User: The target is a polymerase nucleotidyl transferase domain-containing protein from the Terrabacteria group.

Target sequence: MKRREHTLQEFADPIQEREYIRAALRKHLPELQQRYRVRALWLFGSHARGEQRRHSDIDVLVDFSETPSLLELARLQQELTRLLSKRVDLALKDTLKPNIAKRILKEAILI

Starting minibinder: MEEEEEDEKEEFLKLLYAILEKAGMSSEEYRILLDLYASIVKNTFFDWRWFIKQARDLEEELKKRR

In silico complex, binder last:
Amino acid sequence: MKRREHTLQEFADPIQEREYIRAALRKHLPELQQRYRVRALWLFGSHARGEQRRHSDIDVLVDFSETPSLLELARLQQELTRLLSKRVDLALKDTLKPNIAKRILKEAILI
Amino acid sequence: MEEEEEDEKEEFLKLLYAILEKAGMSSEEYRILLDLYASIVKNTFFDWRWFIKQARDLEEELKKRR
């Protein structure tokens, strides 16, 4: 008989986790837009595809209405990590190589 | 023709490393920059010219904090 392995099963449903992430980001989007001048957010990568592992970082694509400073970018990454209780790696839409941007946007989920 | 992206990435990482060693940042600023560095170093889809500019701007700001 299987015993619970410290929340392993609670994190085993990648679709449920993805929908939680989408809802959490959507809930906080107005504050992120106002405080960090975020114009748009997308979820991409393994979490968007439902293929993440337990320790996978959350890939978030961001578009800003004004170019942030390096510290402002770092603070946004920290805030998203705090909100989602899982490490967030930010990608800036305007800094992506063109071919990479096309690939990411094909799988990206707009928040 | 296209610039060598490995040279630009290396330039950014050198700048960021130098910034992380400077006095003048709070412990919180140091930690969030270190976390950002860890995220950036493992990814290869950035245009490093933007990051180089931001790193130079931050380095100049830190000099003014003295």
């Amino acid at each position: 008989m299987k015993r619970r392995e410290h929340t392993l099963q609670e994190f085993a449903d990648p679709i449920q986790e993805r929908e939680y992430i989408r809802a959490a980001l959507r809930k906080h989007l107005p504050e992120l837009q106002q405080r960090y001048r975020v114009r748009a957010l997308w979820l991409f990568g393994s979490h968007a595809r439902g293929e993440q592992r337990r320790h996978s970082d959350i890939d978030v694509l961001v578009d800003f209405s004004e170019t942030p400073s390096l510290l402002e970018l770092a603070r946004l990454q920290q805030e998203l990590t705090r909100l989602l209780s899982k490490r967030v790696d930010l990608a800036l839409k305007d800094t992506l190589k063109p071919n990479i941007a096309k690939r990411i946007l094909k799988e990206a989920i707009l928040i | 023709m296209e610039e060598e992206e490995e040279d630009e990435k290396e330039e950014f990482l050198k700048l960021l490393y130098a910034i992380l060693e400077k006095a003048g940042m709070s412990s919180e600023e140091y930690r969030i920059l270190l976390d950002l560095y860890a995220s950036i170093v493992k990814n290869t889809f950035f245009d490093w010219r933007w990051f180089i500019k931001q790193a130079r701007d931050l380095e100049e700001e830190l000099k003014k904090r003295r």

Advisor: All the structures and binding changes discussed here are a computational model's predictions, not experimental observations.

User: The first trial is Glu5→Tyr, in the binder's first helix. What happens?

Advisor: Computed binding stays about the same. Glu5 forms a salt bridge with the target's Lys97, whereas the neutral tyrosine finds no lasting partner. A backbone hydrogen bond from the binder's Asp35 to the target's Arg87 also disappears. Neither link seems essential here, and the parent sequence, the best design so far, keeps Glu5.

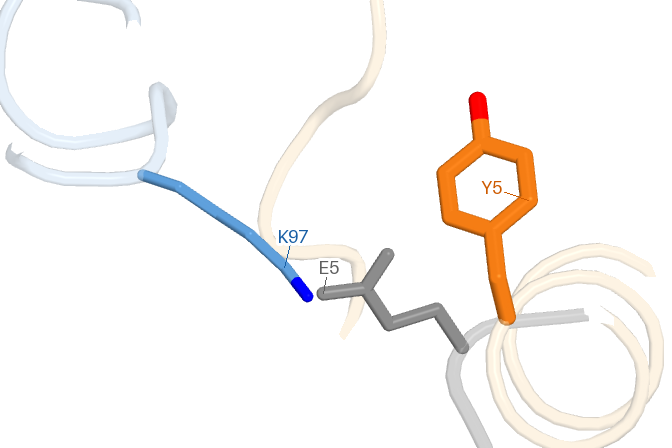
Glu5→Tyr beside the target's Lys97, with the old side chain in gray, the new one in orange and target residues in blue. Throughout, dashed lines are the polar contacts of just the one model drawn; the text goes by what most predictions agree on, which may be fewer bonds.

User: What about Asp47→Asn, in the loop between the binder's second and third helices?

Advisor: The design ranks about level with the parent sequence. Both residues rest against the target's Thr95 and share a hydrogen bond with it, backbone to backbone, which needs no charged side chain. Elsewhere, the binder's Phe46 gains contact with the target's Leu96, while its Phe51 loses the target's Leu73. Asp47 stays.

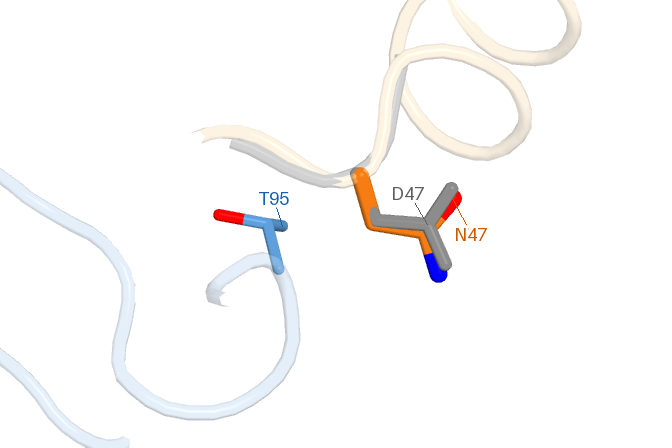
Asp47→Asn with the target's Thr95.

User: How does Phe51→Asn fare, in the binder's third helix?

Advisor: It is predicted to destabilize the complex. The phenylalanine ring lies against the target's Leu70 and Leu73, but asparagine only grazes Leu73. A small polar amide is probably a poor cover for these greasy side chains, so Phe51 is kept.

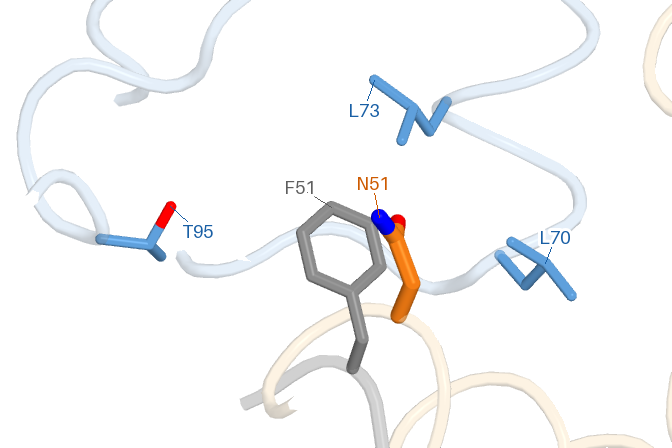
Phe51→Asn with the target's Leu70, Leu73 and Thr95.

User: And Trp50→Ser, next door in the binder?

Advisor: Computed binding goes down. Tryptophan's broad ring system spans the target's Thr67, Pro68, Leu73, Leu92 and Thr95, of which serine reaches only Thr95. The backbone bond between the binder's Asp47 and that threonine goes too, suggesting that the ring both fills this patch and steadies the nearby loop. Trp50 remains.

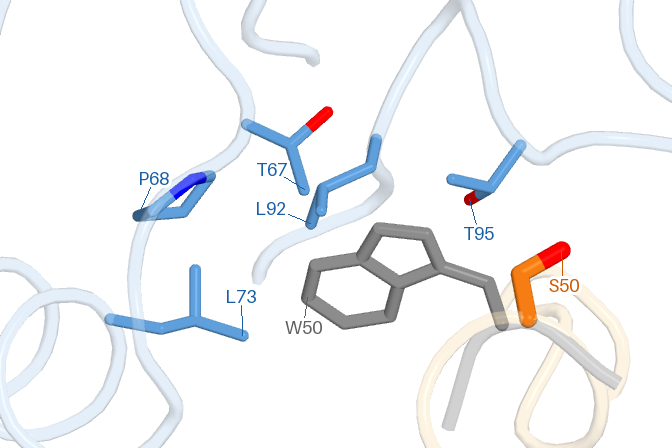
Trp50→Ser among the target's Thr67, Pro68, Leu73, Leu92 and Thr95.

User: What does Ser39→Lys do in the binder's second helix?

Advisor: This swap is expected to reduce affinity. Serine makes a hydrogen bond to the target's Asp89. Lysine gives that up, instead forming a salt bridge with the target's Asp57 and leaning on Gln77. It also brings positive charge near the target's Arg87, which loses its bond to the backbone of the binder's Asp35. Repulsion and the lost bonds may outweigh the new ion pair, and Ser39 is retained.

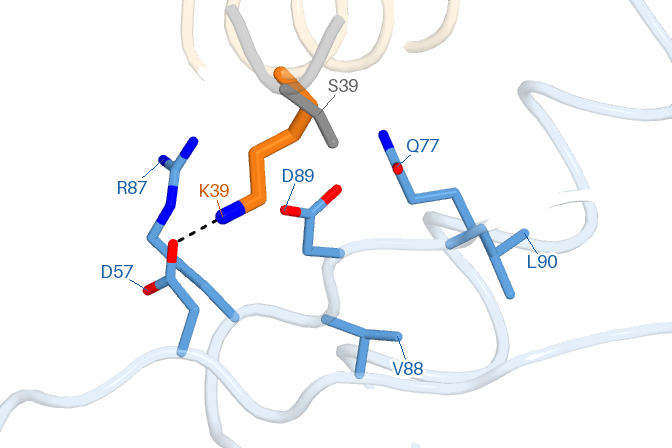
Ser39→Lys with the target's Asp57, Gln77, Arg87 and Asp89.

User: What comes of Asn43→Arg, in the binder's loop?

Advisor: Computed binding goes up. Asparagine has no consistent contact with the target, while arginine forms salt bridges with Asp59 and Asp89 on the target's strands. Its long side chain ends in a wide, positively charged guanidinium group, well suited to neighboring carboxylates. Arg43 joins the parent sequence.

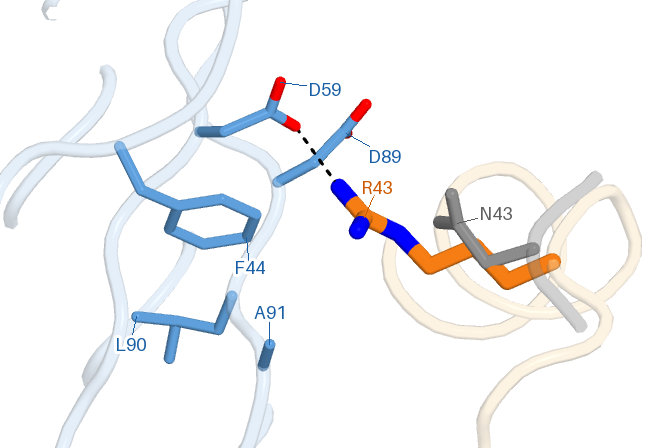
Asn43→Arg with the target's Phe44, Asp59 and Asp89.

User: With Arg43 in the binder, what does Trp50→Ser do now?

Advisor: It ranks far worse than the new parent sequence. Serine gives up the tryptophan's whole patch, apart from a faint brush with the target's Thr95. The binder's loop suffers as well: Arg43 loses the target's Asp89, and Thr44 loses its backbone hydrogen bond to the target's Lys97. The loop's polar contacts appear to depend on the large aromatic anchor, so Trp50 stays.

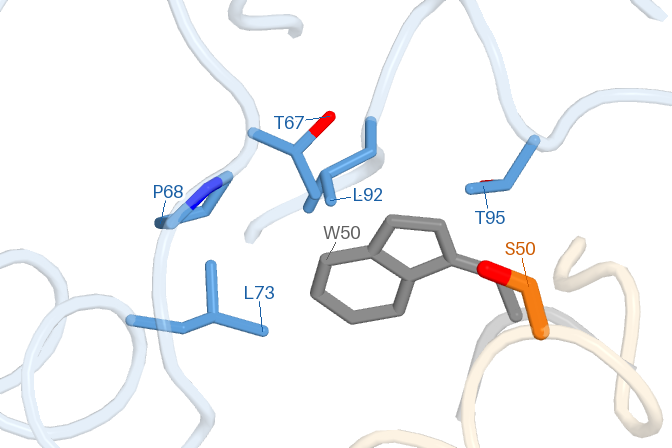
Trp50→Ser in the Arg43 design, with the target's Thr67, Pro68, Leu73, Leu92 and Thr95.

User: How about Phe45→Ile, also in the binder's loop?

Advisor: Expected affinity is essentially unchanged. Isoleucine no longer touches the target's Ala91, but like phenylalanine it nestles against Leu96 and Ile100 and keeps the main-chain hydrogen bond with Lys97. A sizeable hydrophobic side chain seems sufficient here, aromatic or not. With nothing gained, the parent sequence keeps Phe45.

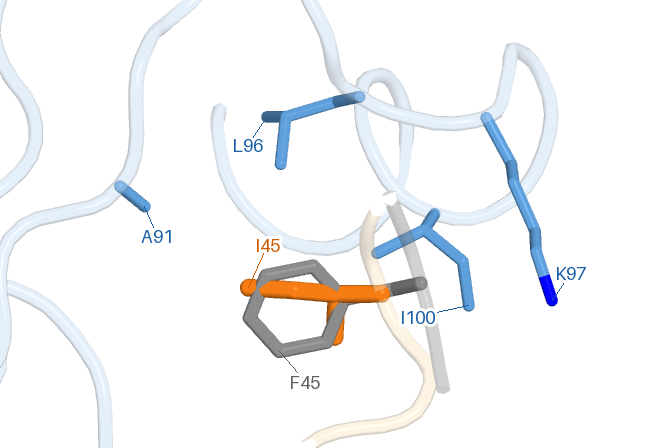
Phe45→Ile with the target's Ala91, Leu96, Lys97 and Ile100.

User: What is the result of Leu58→Met, in the binder's third helix?

Advisor: The design ranks worse. Both side chains touch the target's Leu71, and the binder's Phe12 and Ile32 even gain contacts with the target's Leu70 and Leu71, respectively. The contacts therefore don't explain the drop, though the more flexible methionine may cost more to hold in place. Leu58 is kept.

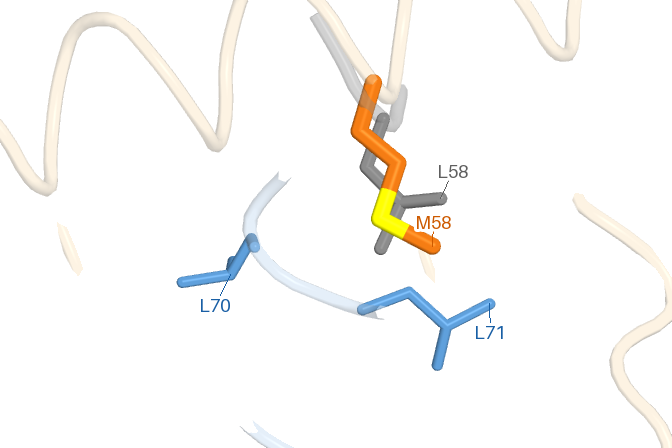
Leu58→Met with the target's Leu70 and Leu71.

User: And Glu28→Ala, in the binder's second helix?

Advisor: The swap is predicted to destabilize the complex. Glutamate pairs with the target's Arg75, and alanine, short and uncharged, has no stable contact to offer instead. The binder's Lys42 also ends up near the like charge of the target's Arg87. Either change could contribute, and Glu28 stays.

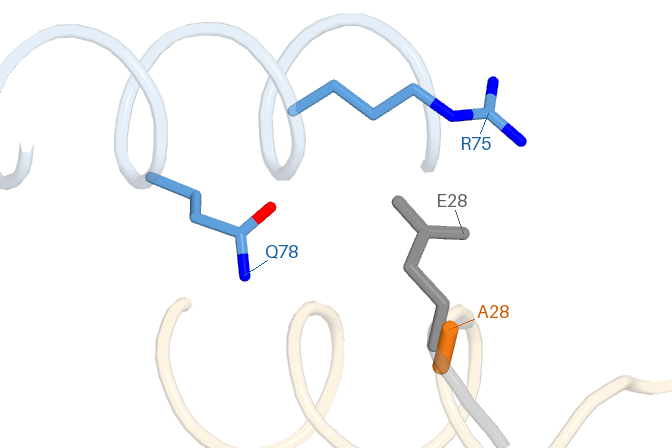
Glu28→Ala with the target's Arg75 and Gln78.

User: What happens with Arg43→Lys in the binder's loop?

Advisor: Computed binding goes down. Lysine keeps the salt bridge to the target's Asp89 but misses Asp59, and a new contact between the binder's Asp47 and the target's Thr95 doesn't compensate. The charge is the same, so shape probably matters: lysine's compact ammonium tip spans the aspartates less readily than a guanidinium group. Arg43 is retained.

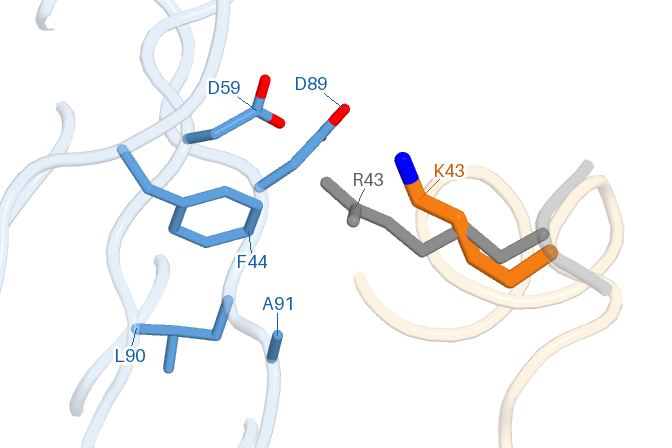
Arg43→Lys with the target's Phe44, Asp59 and Asp89.

User: How does Leu36→Ala turn out, in the binder's second helix?

Advisor: It is expected to reduce affinity. Leucine fits against the target's Leu70, Leu73 and Ala74; of these, alanine keeps only Ala74, while adding a backbone hydrogen bond to Gln77. The binder's Phe12 and Tyr37 pick up contacts with Leu70, but its Ser39 loses a hydrogen bond to Gln77, and its Thr44 and Phe45 lose their backbone bonds to the target's Lys97. Removing this hydrophobic bulk seems to shift how the binder sits, so Leu36 remains.

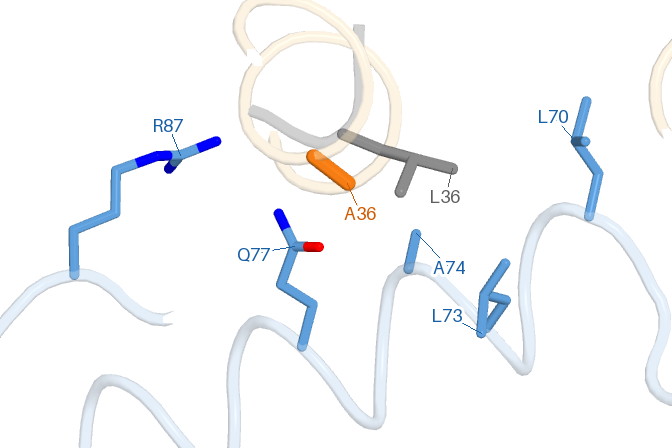
Leu36→Ala with the target's Leu70, Leu73, Ala74 and Gln77.

User: What about its neighbor in the binder, with Asp35→Glu?

Advisor: There is no real change in computed binding. Asp35 hydrogen-bonds through its backbone to the target's Gln77 and Arg87, while glutamate only skims those residues and Gln78. The binder's Lys42 again comes near the positive Arg87. These bonds seem to count for little, and that like-charge approach need not be costly by itself. Asp35 stays.

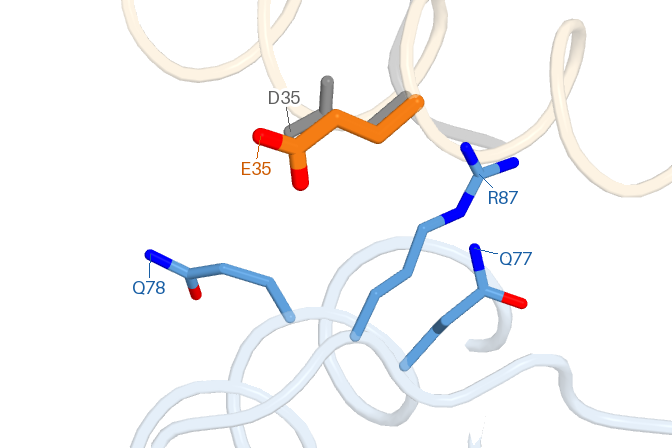
Asp35→Glu with the target's Gln77, Gln78 and Arg87.

User: And Glu29→Asp, earlier in the same binder helix?

Advisor: This one ranks worse. Aspartate preserves both the contact with the target's Leu71 and the salt bridge to Arg75. The losses lie elsewhere, as the binder's Glu28 parts from Arg75 and its Leu58 from Leu71. Perhaps the shorter side chain holds these partners only by pulling its surroundings out of position. Glu29 is kept.

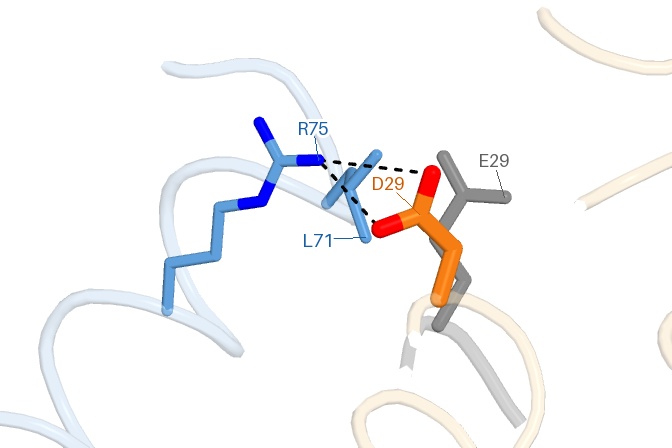
Glu29→Asp with the target's Leu71 and Arg75.

User: What does Asp47→Ser do in the binder's loop?

Advisor: It is predicted to stabilize the complex. Serine keeps the same backbone hydrogen bond with the target's Thr95, and the binder's Glu28 actually loses its salt bridge to the target's Arg75, so the contacts don't account for the gain. Since asparagine made no difference on an earlier parent sequence, serine's small size may matter more than the removal of charge. Ser47 is carried forward.

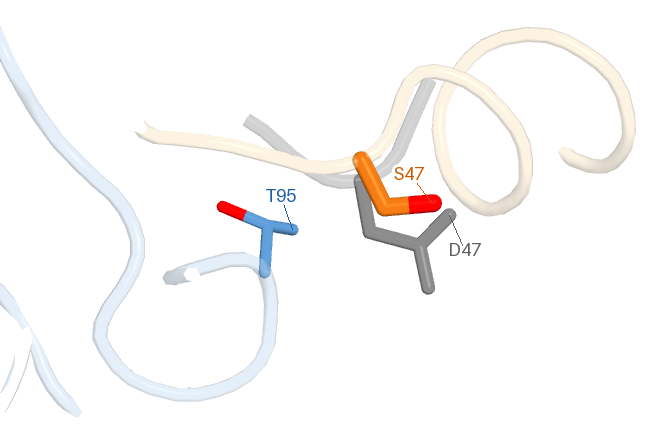
Asp47→Ser with the target's Thr95.

User: How does Gln54→Lys fare, in the binder's third helix?

Advisor: The swap is expected to enhance affinity. Glutamine simply rests on the target's Leu70. Lysine keeps that contact, lies along the target's Thr67, and hydrogen-bonds to both Thr67 and the backbone of Pro68. The binder's Trp50 also trades its packing against Thr67 for a hydrogen bond. Lysine's long hydrocarbon stem probably suits the leucine while its amino tip reaches the polar groups of the target's loop. Lys54 enters the parent sequence.

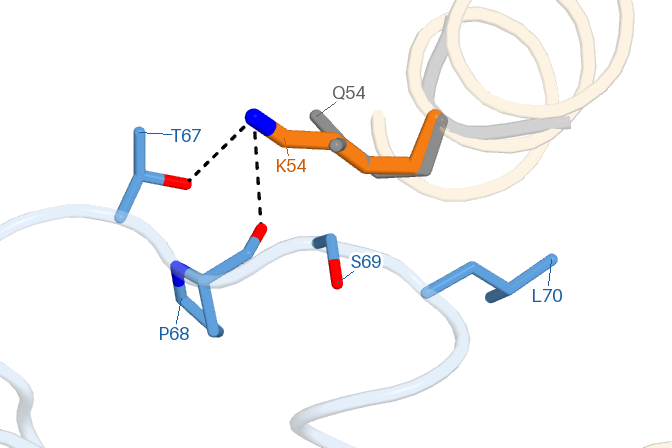
Gln54→Lys with the target's Thr67, Pro68, Ser69 and Leu70.

User: Which design is best overall?

Advisor: The one combining Asn43→Arg, Asp47→Ser and Gln54→Lys. It ranks far better than the starting design, and its interface is predicted with confidence.

Final sequence: MEEEEEDEKEEFLKLLYAILEKAGMSSEEYRILLDLYASIVKRTFFSWRWFIKKARDLEEELKKRR

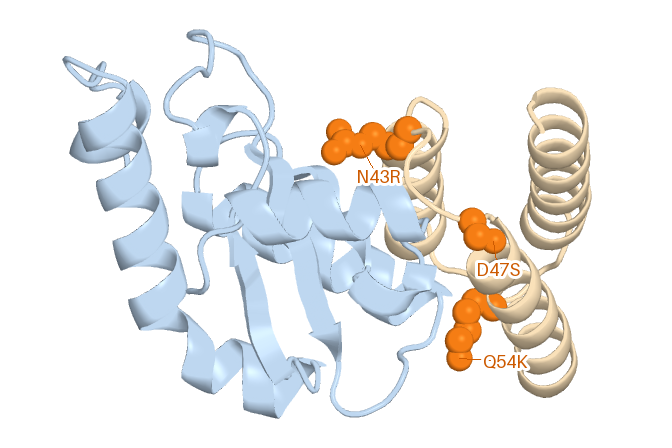
The whole final complex, with the target in pale blue, the binder in pale orange and the side chains that differ from the start as orange spheres.

User: What does this target want from a binder?

Advisor: The predictions favor generous hydrophobic cover for the target's helical face around Leu70, Leu71 and Leu73. On the binder, that means a large aromatic anchor at Trp50, supported by Phe51, Leu36 and Leu58. Position 45 accepts either phenylalanine or isoleucine against the target's Leu96 and Ile100.

Around that core, they favor polar groups with the right reach: the binder's Arg43 for the target's Asp59 and Asp89, Lys54 for Thr67 and the Pro68 backbone, and Glu29 for Arg75. Glutamate is also preferred to alanine at binder position 28, although its salt bridge is absent from the final model. Serine suits binder position 39, and also position 47, where the backbone makes the bond to the target's Thr95.

The changes to avoid, by these predictions, are shrinking the hydrophobic anchors and placing lysine at position 39, near the target's Arg87. Similar residues also deserve caution, since lysine for Arg43, aspartate for Glu29 and methionine for Leu58 each lower computed binding.